The starting design was an antibody Fv modelled against the Costars family protein ABRACL, from Boreoeutheria. Every structure and outcome here was predicted computationally, and none was tested by experiment.

Target sequence: MNVDHEVKLLVEEIHRLGSKNADGKLSVKFGVLFQDDKCANLFEALVGTLKAAKRRKIITYSGELLLQGVHDDVDIILLQD

Starting design: VH: QVQLQESGPGLVKPSETLSLTCTVSGFSMDFYTWHWVRQAPGKGLEWLGVIPDVDFALYNTPFTSRLTISVDTSKNQFSLKLSSVTAADTAVYYCARLAGMAGDHWGQGTLVTVSS VL: EIVLTQSPDFQSVTPKEKVTITCRASQSVSKFLHWYQQKPDQSPKLLIKHASELMSGIPSRFSGSGSGTDFTLTINSLEAEDAATYYCQQSLKYPLTFGQGTKLEIK

Structure prediction before any mutation:
Amino acid sequence: MNVDHEVKLLVEEIHRLGSKNADGKLSVKFGVLFQDDKCANLFEALVGTLKAAKRRKIITYSGELLLQGVHDDVDIILLQD
Amino acid sequence: QVQLQESGPGLVKPSETLSLTCTVSGFSMDFYTWHWVRQAPGKGLEWLGVIPDVDFALYNTPFTSRLTISVDTSKNQFSLKLSSVTAADTAVYYCARLAGMAGDHWGQGTLVTVSS
Amino acid sequence: EIVLTQSPDFQSVTPKEKVTITCRASQSVSKFLHWYQQKPDQSPKLLIKHASELMSGIPSRFSGSGSGTDFTLTINSLEAEDAATYYCQQSLKYPLTFGQGTKLEIK
Repeated sequence: MNVDHEVKLLVEEIHRLGSKNADGKLSVKFGVLFQDDKCANLFEALVGTLKAAKRRKIITYSGELLLQGVHDDVDIILLQD
Repeated sequence: QVQLQESGPGLVKPSETLSLTCTVSGFSMDFYTWHWVRQAPGKGLEWLGVIPDVDFALYNTPFTSRLTISVDTSKNQFSLKLSSVTAADTAVYYCARLAGMAGDHWGQGTLVTVSS
Repeated sequence: EIVLTQSPDFQSVTPKEKVTITCRASQSVSKFLHWYQQKPDQSPKLLIKHASELMSGIPSRFSGSGSGTDFTLTINSLEAEDAATYYCQQSLKYPLTFGQGTKLEIK
């Protein structure tokens, strides 16, 4: 697993799938990322990649947990490229 | 190479607690999800639960009152405790790593027999 | 809970024949359906993930298809080593669930 590469891919997919929120930042729902066909093929462990990107302050999202089916409506917000 | 190995007692008395540990070697645990699955003799696979974060585990509905899954990242281990066991809990217990939520690495499995 | 129903439960098959196993989900799982092979006294082995993605090292005679609720695992030319029990598993929603299994035996 190359975490740096997957984080880079994540940023690209947020640009593809996201839209600007009220604060002008790109935002995409977790469920949209999880269920997207391209993302399913690109990421070995999407939630792990999201956690790594959050620790690096590249993205943010509320809470600690992203469970599919439960947290699908959580916004993943891009903080830096 | 990622390898998983279950360990723990193979015989547990009814009403006691079944306790197992999965040791992960060759990889750090914090990027993947770690699961327990069991298989009663001659039966199919049954998902027991996952630990997606050190402070939170998610369990299959029948086990919510009896099952605890925990992780010790400093030892690269995660554990299962199942309380108040009966003969129905006799099974081979597997630990597994899921990538893309598909189990790409499994332990060899350990049989736990619940018997008086 | 998403119930996965496999068909058939059991099949006795002649070598070199095509084998088809189906998995039906009680509600859509999109493409989040995976196939495992389990031989006696062994751990499950992932064959196919996301309905159709063949795992590295798995023979090309194995293939998968489907999306939503109806999925198929195909073995194009059965070999004796393919005698095993096959399981489908969905990962769209917790709890993760498995089909009841399909046992293949060689005639």

Numbering ran sequentially along each chain. Residues marked VH or VL belonged to the binder, and all others to the target.

VH F31 lay against target M1, V3, A45, G48 and T49. Target E44 met VH Y32 through a hydrogen bond, VH R97 through a salt bridge and VH G100 backbone to backbone. VH F56 covered target L65 and L67, while VH D53 paired with K51. VL F32 rested on target F34, Q35 and A40, and VL Y94 on L67 and Q68. Each variant was compared with the parent sequence, meaning the best design at that point.

## Variant 1: VH 52 and 99

The variant with P to K at VH position 52 and A to P at VH position 99 was expected to bind far less tightly than the parent sequence. VH P52 had touched target L67 and made a backbone hydrogen bond to K51, while VH A99 had rested on E44. No reliable pose emerged. Lysine may have repelled target K51, or proline may have distorted CDR-H3, but the two were not separated.

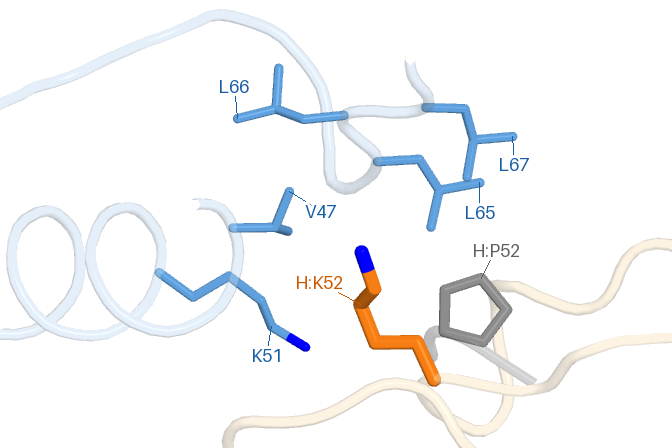
P to K at VH position 52, overlaid on the parent pose, with the old side chain gray, the new one orange and target V47, K51, L65, L66 and L67 blue. Here and below, any dashes link polar atoms that lie close in one sampled model; the text counts only contacts that most of the models share.

## Variant 2: VL 50

Against the target, the form with H to D at VL position 50 performed far worse in prediction than the parent sequence. The histidine had lain against target A40, and the variant could not be placed with confidence. A short, charged carboxylate was probably a poor partner for that methyl group.

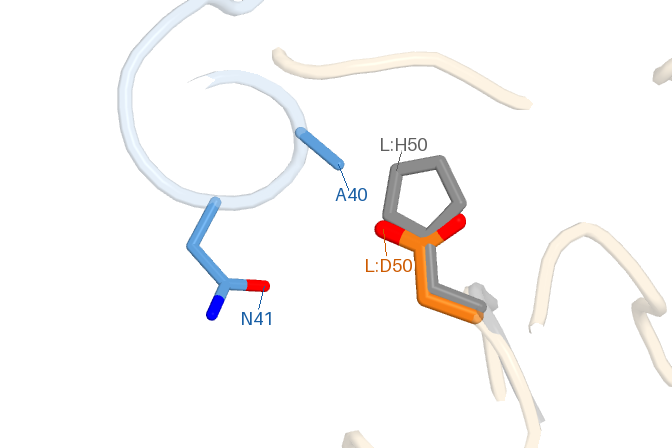
H to D at VL position 50, overlaid on the parent pose beside target A40 and N41.

## Variant 3: VH 32

Computed for Y to Q at VH position 32: weaker binding to the target. Tyrosine had covered target M1, E44 and A45 and hydrogen-bonded to E44. The new pose was uncertain. Glutamine can also donate hydrogen bonds, so the missing ring seemed the likelier cause.

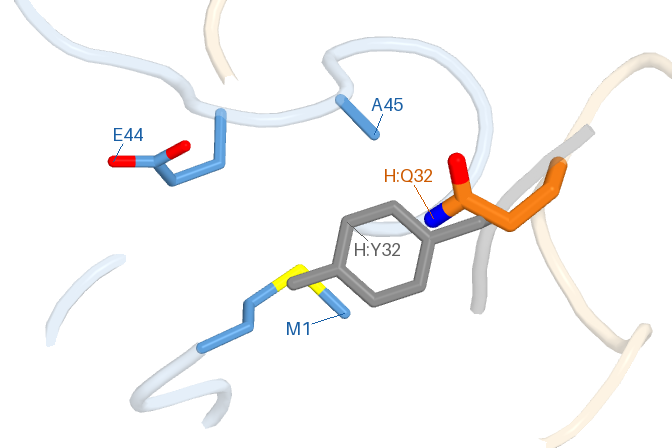
Y to Q at VH position 32, with target M1, E44 and A45.

## Variant 4: VL 93 and 94

Next came K to S at VL position 93 with Y to L at VL position 94. Relative to the parent sequence, predicted affinity was sharply lowered, and no dependable pose was found. VL K93 had only grazed target Q68 and G69, whereas VL Y94 had packed against L67 and Q68. That made the tyrosine the more plausible loss, though neither substitution was isolated.

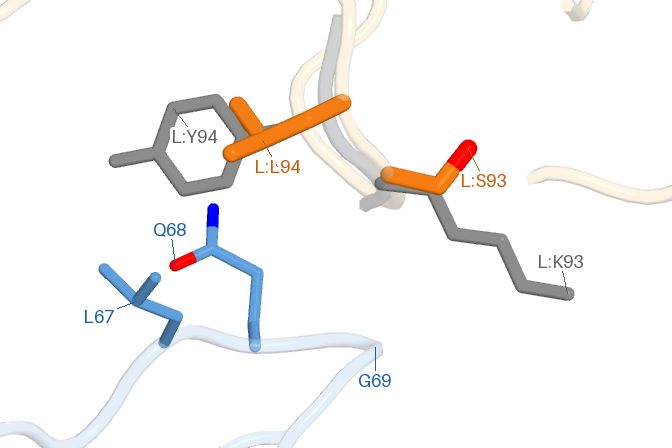
K to S at VL position 93 and Y to L at VL position 94, overlaid on the parent pose near target L67, Q68 and G69.

## Variant 5: VH 99

Bottom line on A to G at VH position 99: predicted binding essentially unaffected. Glycine gave up alanine's contact with target E44, and VH P52 lost its backbone hydrogen bond to K51. Neither interaction appeared to contribute much, and the parent sequence was kept.

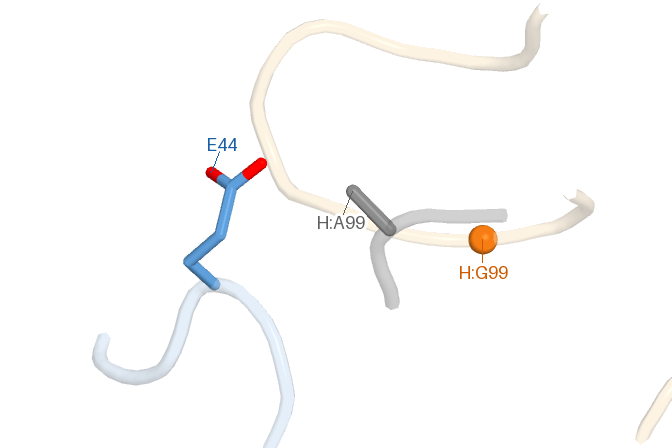
A to G at VH position 99, beside target E44.

## Variant 6: VH 32

Modelled binding, given Y to W at VH position 32, stayed about level. Tryptophan still covered target M1, E44 and A45, but the hydrogen bond to E44 disappeared, as did the salt bridge from VH D53 to K51. Alongside the glutamine result, this suggested that aromatic packing mattered more here than the hydroxyl. Tyrosine was retained.

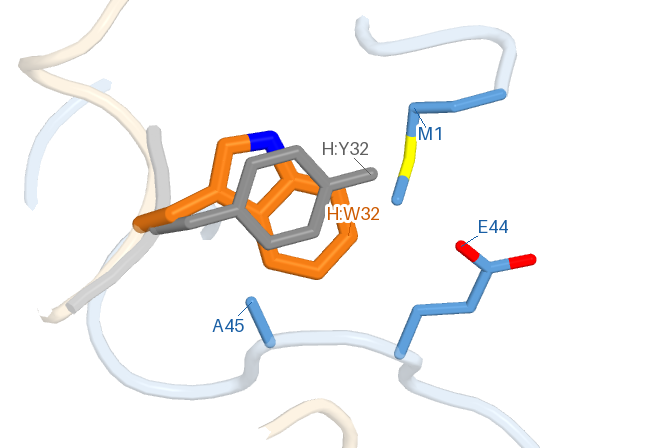
Y to W at VH position 32, with target M1, E44 and A45.

## Variant 7: VH 52 and 100

The variant with P to V at VH position 52 and G to K at VH position 100 was expected to bind more tightly than the parent sequence. Lysine kept the backbone hydrogen bond with target E44, added one to the N41 backbone and lay along N41, F43 and E44. Valine still touched target L67 but lost the backbone bond to K51. Elsewhere, VL L92 gained a backbone hydrogen bond to Q68, and VH D53 left L65.

Lysine's reach offered a plausible explanation, but credit could not be divided. Both substitutions were carried forward.

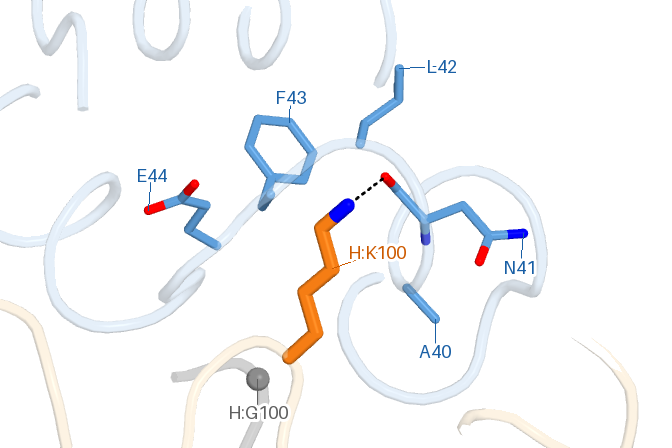
G to K at VH position 100, along target A40 through E44.

## Variant 8: VH 100

Against the target, the form with K to R at VH position 100 performed worse in the model than the parent sequence. Arginine kept the E44 backbone bond but traded the bond to N41 for others to the backbones of target C39, A40 and F43. VH Y32 also lost touch with M1. The broader guanidinium group may have fitted less comfortably despite its hydrogen bonds.

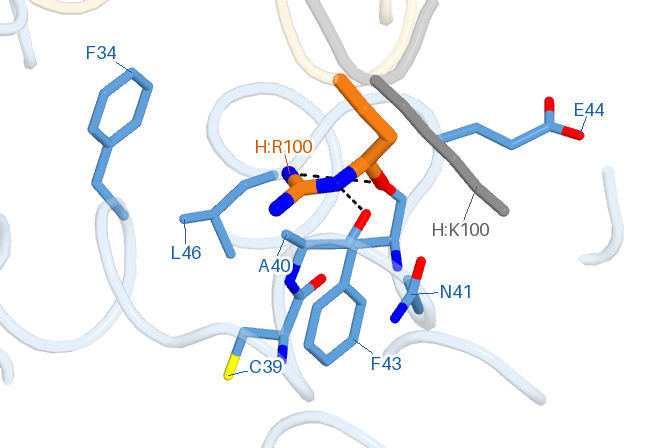
K to R at VH position 100, near target C39, A40, N41, F43 and E44.

## Variant 9: VH 53 and VL 94

Computed for D to V at VH position 53 with Y to Q at VL position 94: much weaker binding. VH D53 had formed a salt bridge with target K51, and VL Y94 had leaned on Q68. The variant had no trustworthy pose. Losing the charge, the ring or both could have been responsible.

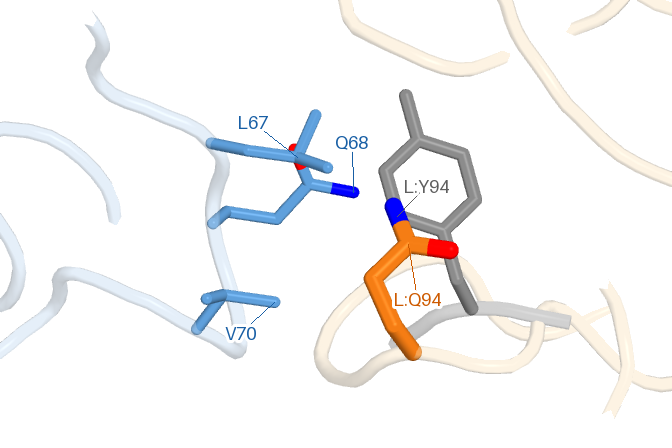
Y to Q at VL position 94, with target L67, Q68 and V70.

## Variant 10: VH 53

The next substitution was D to E at VH position 53. Relative to the parent sequence, predicted affinity was neither clearly raised nor lowered. The longer acid preserved the salt bridge with target K51 and also reached L65. Either acid seemed acceptable, and aspartate stayed.

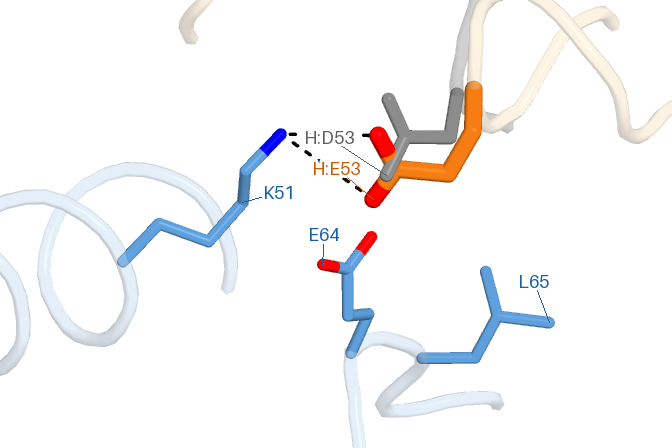
D to E at VH position 53, with target K51, E64 and L65.

## Variant 11: VL 55

Bottom line on M to Q at VL position 55: improved binding in the prediction. Neither residue touched the target consistently, and VL L92 lost its backbone hydrogen bond to Q68, so the contacts did not explain the gain. The substitution joined the parent sequence.

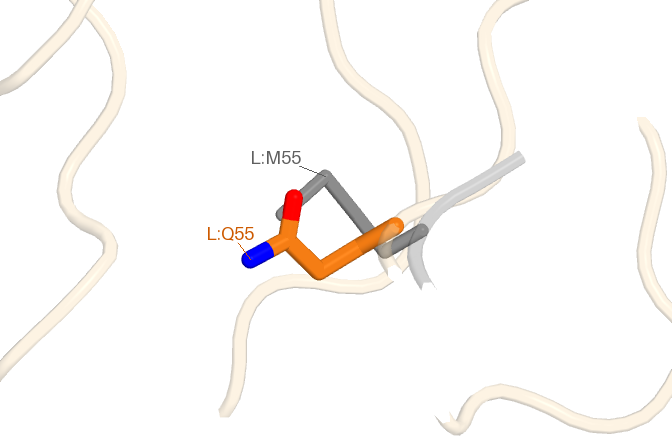
M to Q at VL position 55, with no target residue near enough to draw.

## Variant 12: VH 31

Predicted binding, given F to R at VH position 31, dropped. Phenylalanine had covered target M1, V3, G48 and A52. Arginine kept only V3 of these, adding a salt bridge with E6 and a hydrogen bond to T49. VL L92 regained its bond to Q68, while VH V52 lost contact with L67. The polar interactions apparently could not replace a ring on this largely nonpolar patch.

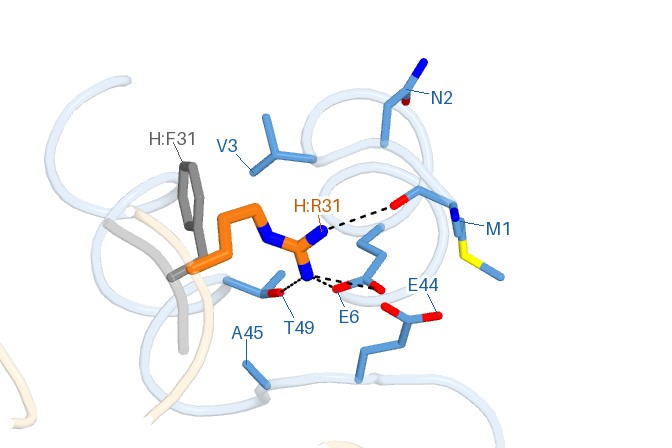
F to R at VH position 31, near target M1, V3, E6 and T49.

## Variant 13: VH 31 and VL 91

The variant with F to W at VH position 31 and S to L at VL position 91 was expected to bind far less tightly than the parent sequence. VH F31 had occupied the patch around target V3 and G48, and the VL S91 backbone had hydrogen-bonded to Q68. Both replacements were bulkier, so crowding was possible, but with the pose unresolved neither could be singled out.

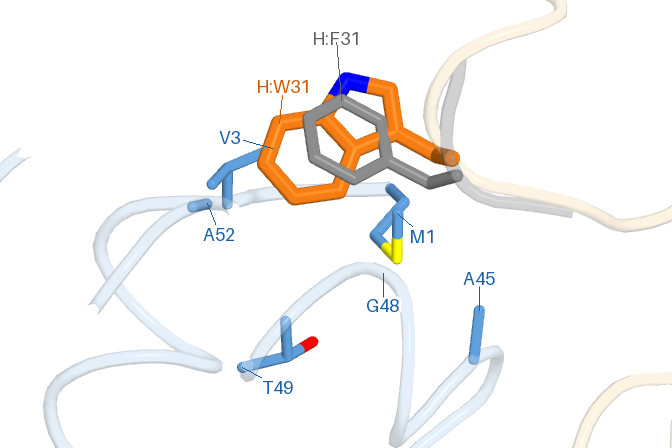
F to W at VH position 31, overlaid on the parent pose near target M1, V3, G48 and A52.

## Variant 14: VH 58

Against the target, the form with L to Y at VH position 58 performed better in prediction than the parent sequence. Leucine had made no lasting contact, whereas tyrosine reached target L67. VL K93 also settled against G69, and VL Y94 gained packing on L67 and a backbone-to-backbone hydrogen bond with Q68. The ring probably helped both chains close around this target loop. It was carried forward.

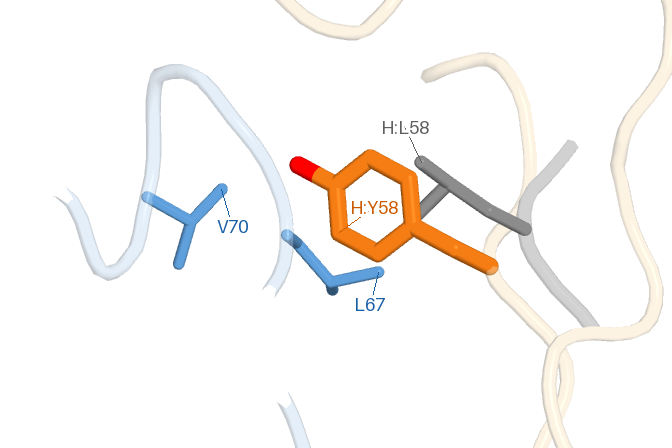
L to Y at VH position 58, with target L67 and V70.

## Variant 15: VH 101

Computed for M to N at VH position 101: tighter binding to the target. Both side chains rested against target F34, so the contacts left the advantage of the shorter, polar residue unexplained. Asparagine entered the parent sequence.

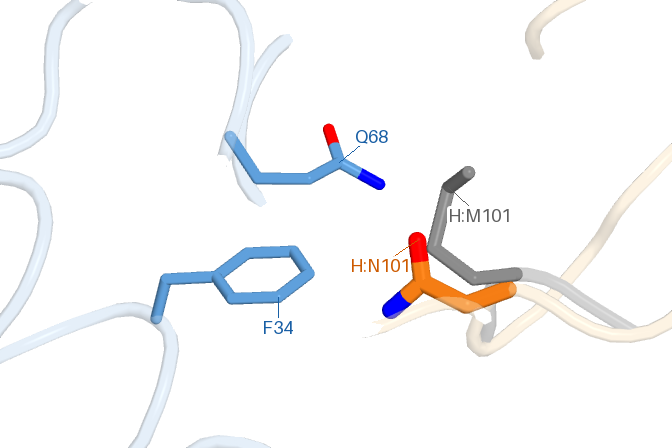
M to N at VH position 101, with target F34 and Q68.

## Variant 16: VH 31 and 100

This variant combined F to D at VH position 31 with K to R at VH position 100. Relative to the parent sequence, computed affinity was greatly lowered. Aspartate merely brushed target V3 and A45, where phenylalanine had covered a broad patch. Arginine kept the E44 backbone bond but hydrogen-bonded to target N41 and the A40 backbone in place of the N41 backbone. VL H50 lost contact with A40. Arginine had already fared poorly at VH position 100, and uncovering the nonpolar patch probably added to the cost.

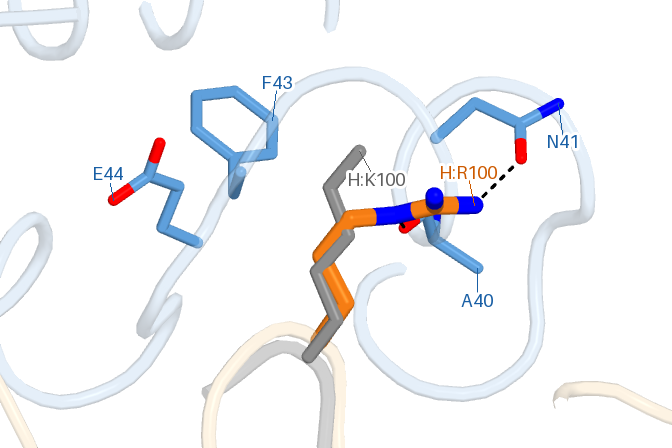
K to R at VH position 100, with target A40, N41, F43 and E44.

## Variant 17: VL 94

Bottom line on Y to E at VL position 94: far poorer predicted binding. Glutamate kept the contacts with target L67 and Q68, including the backbone hydrogen bond, and VH V52 gained contact with L65. Those contacts did not account for the loss. Placing a charge against a leucine, where a ring had been, may have carried a desolvation penalty.

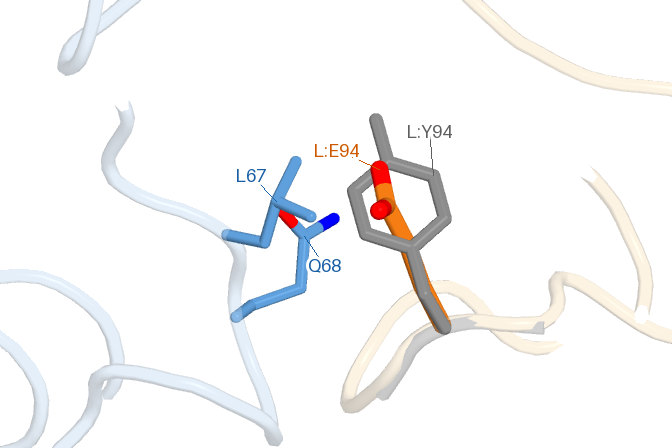
Y to E at VL position 94, with target L67 and Q68.

## The resulting design

The best design overall was variant 15, predicted to bind far better than the start and modelled with a confident interface. Its VH carried P to V at position 52, L to Y at position 58, G to K at position 100 and M to N at position 101. Its VL carried M to Q at position 55.

Final sequence: VH: QVQLQESGPGLVKPSETLSLTCTVSGFSMDFYTWHWVRQAPGKGLEWLGVIVDVDFAYYNTPFTSRLTISVDTSKNQFSLKLSSVTAADTAVYYCARLAKNAGDHWGQGTLVTVSS VL: EIVLTQSPDFQSVTPKEKVTITCRASQSVSKFLHWYQQKPDQSPKLLIKHASELQSGIPSRFSGSGSGTDFTLTINSLEAEDAATYYCQQSLKYPLTFGQGTKLEIK

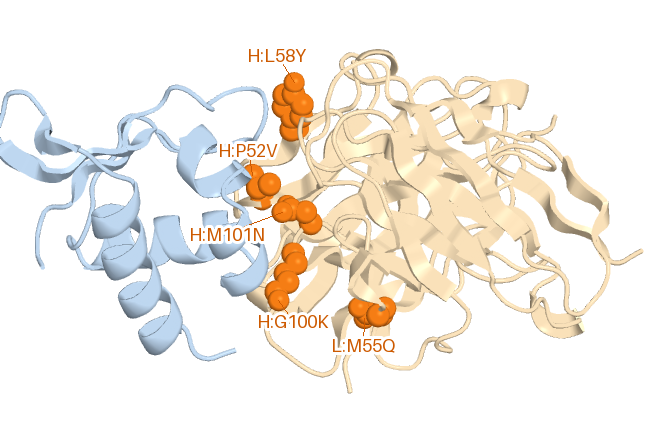
The whole final complex, with the target pale blue, the binder pale orange and side chains that differ from the start as orange spheres.

The predictions favored aromatic coverage of the target's nonpolar surfaces. That meant phenylalanine at VH 31 over the patch around target V3 and G48, tyrosine or tryptophan at VH 32 against E44 and A45, and tyrosines at VH 58 and VL 94 around L67. VH F56 and VL F32 also supplied packing but were never varied.

Along target N41 to E44, the predictions favored lysine at VH 100, which arrived together with valine at VH 52. They also preferred histidine at VL 50 against target A40 and, for unclear reasons, asparagine at VH 101 and glutamine at VL 55. Either acid served at VH 53, although in the final model the aspartate sat near the like charge of target E64 without its salt bridge to K51.

They disfavored charged residues at VH 31, acids at VL 50 and VL 94, arginine in place of VH K100, and loss of the ring at VH 32 or VL 94. On this target, added hydrogen bonds or salt bridges did not ensure better predicted binding, particularly when they came at the expense of aromatic packing.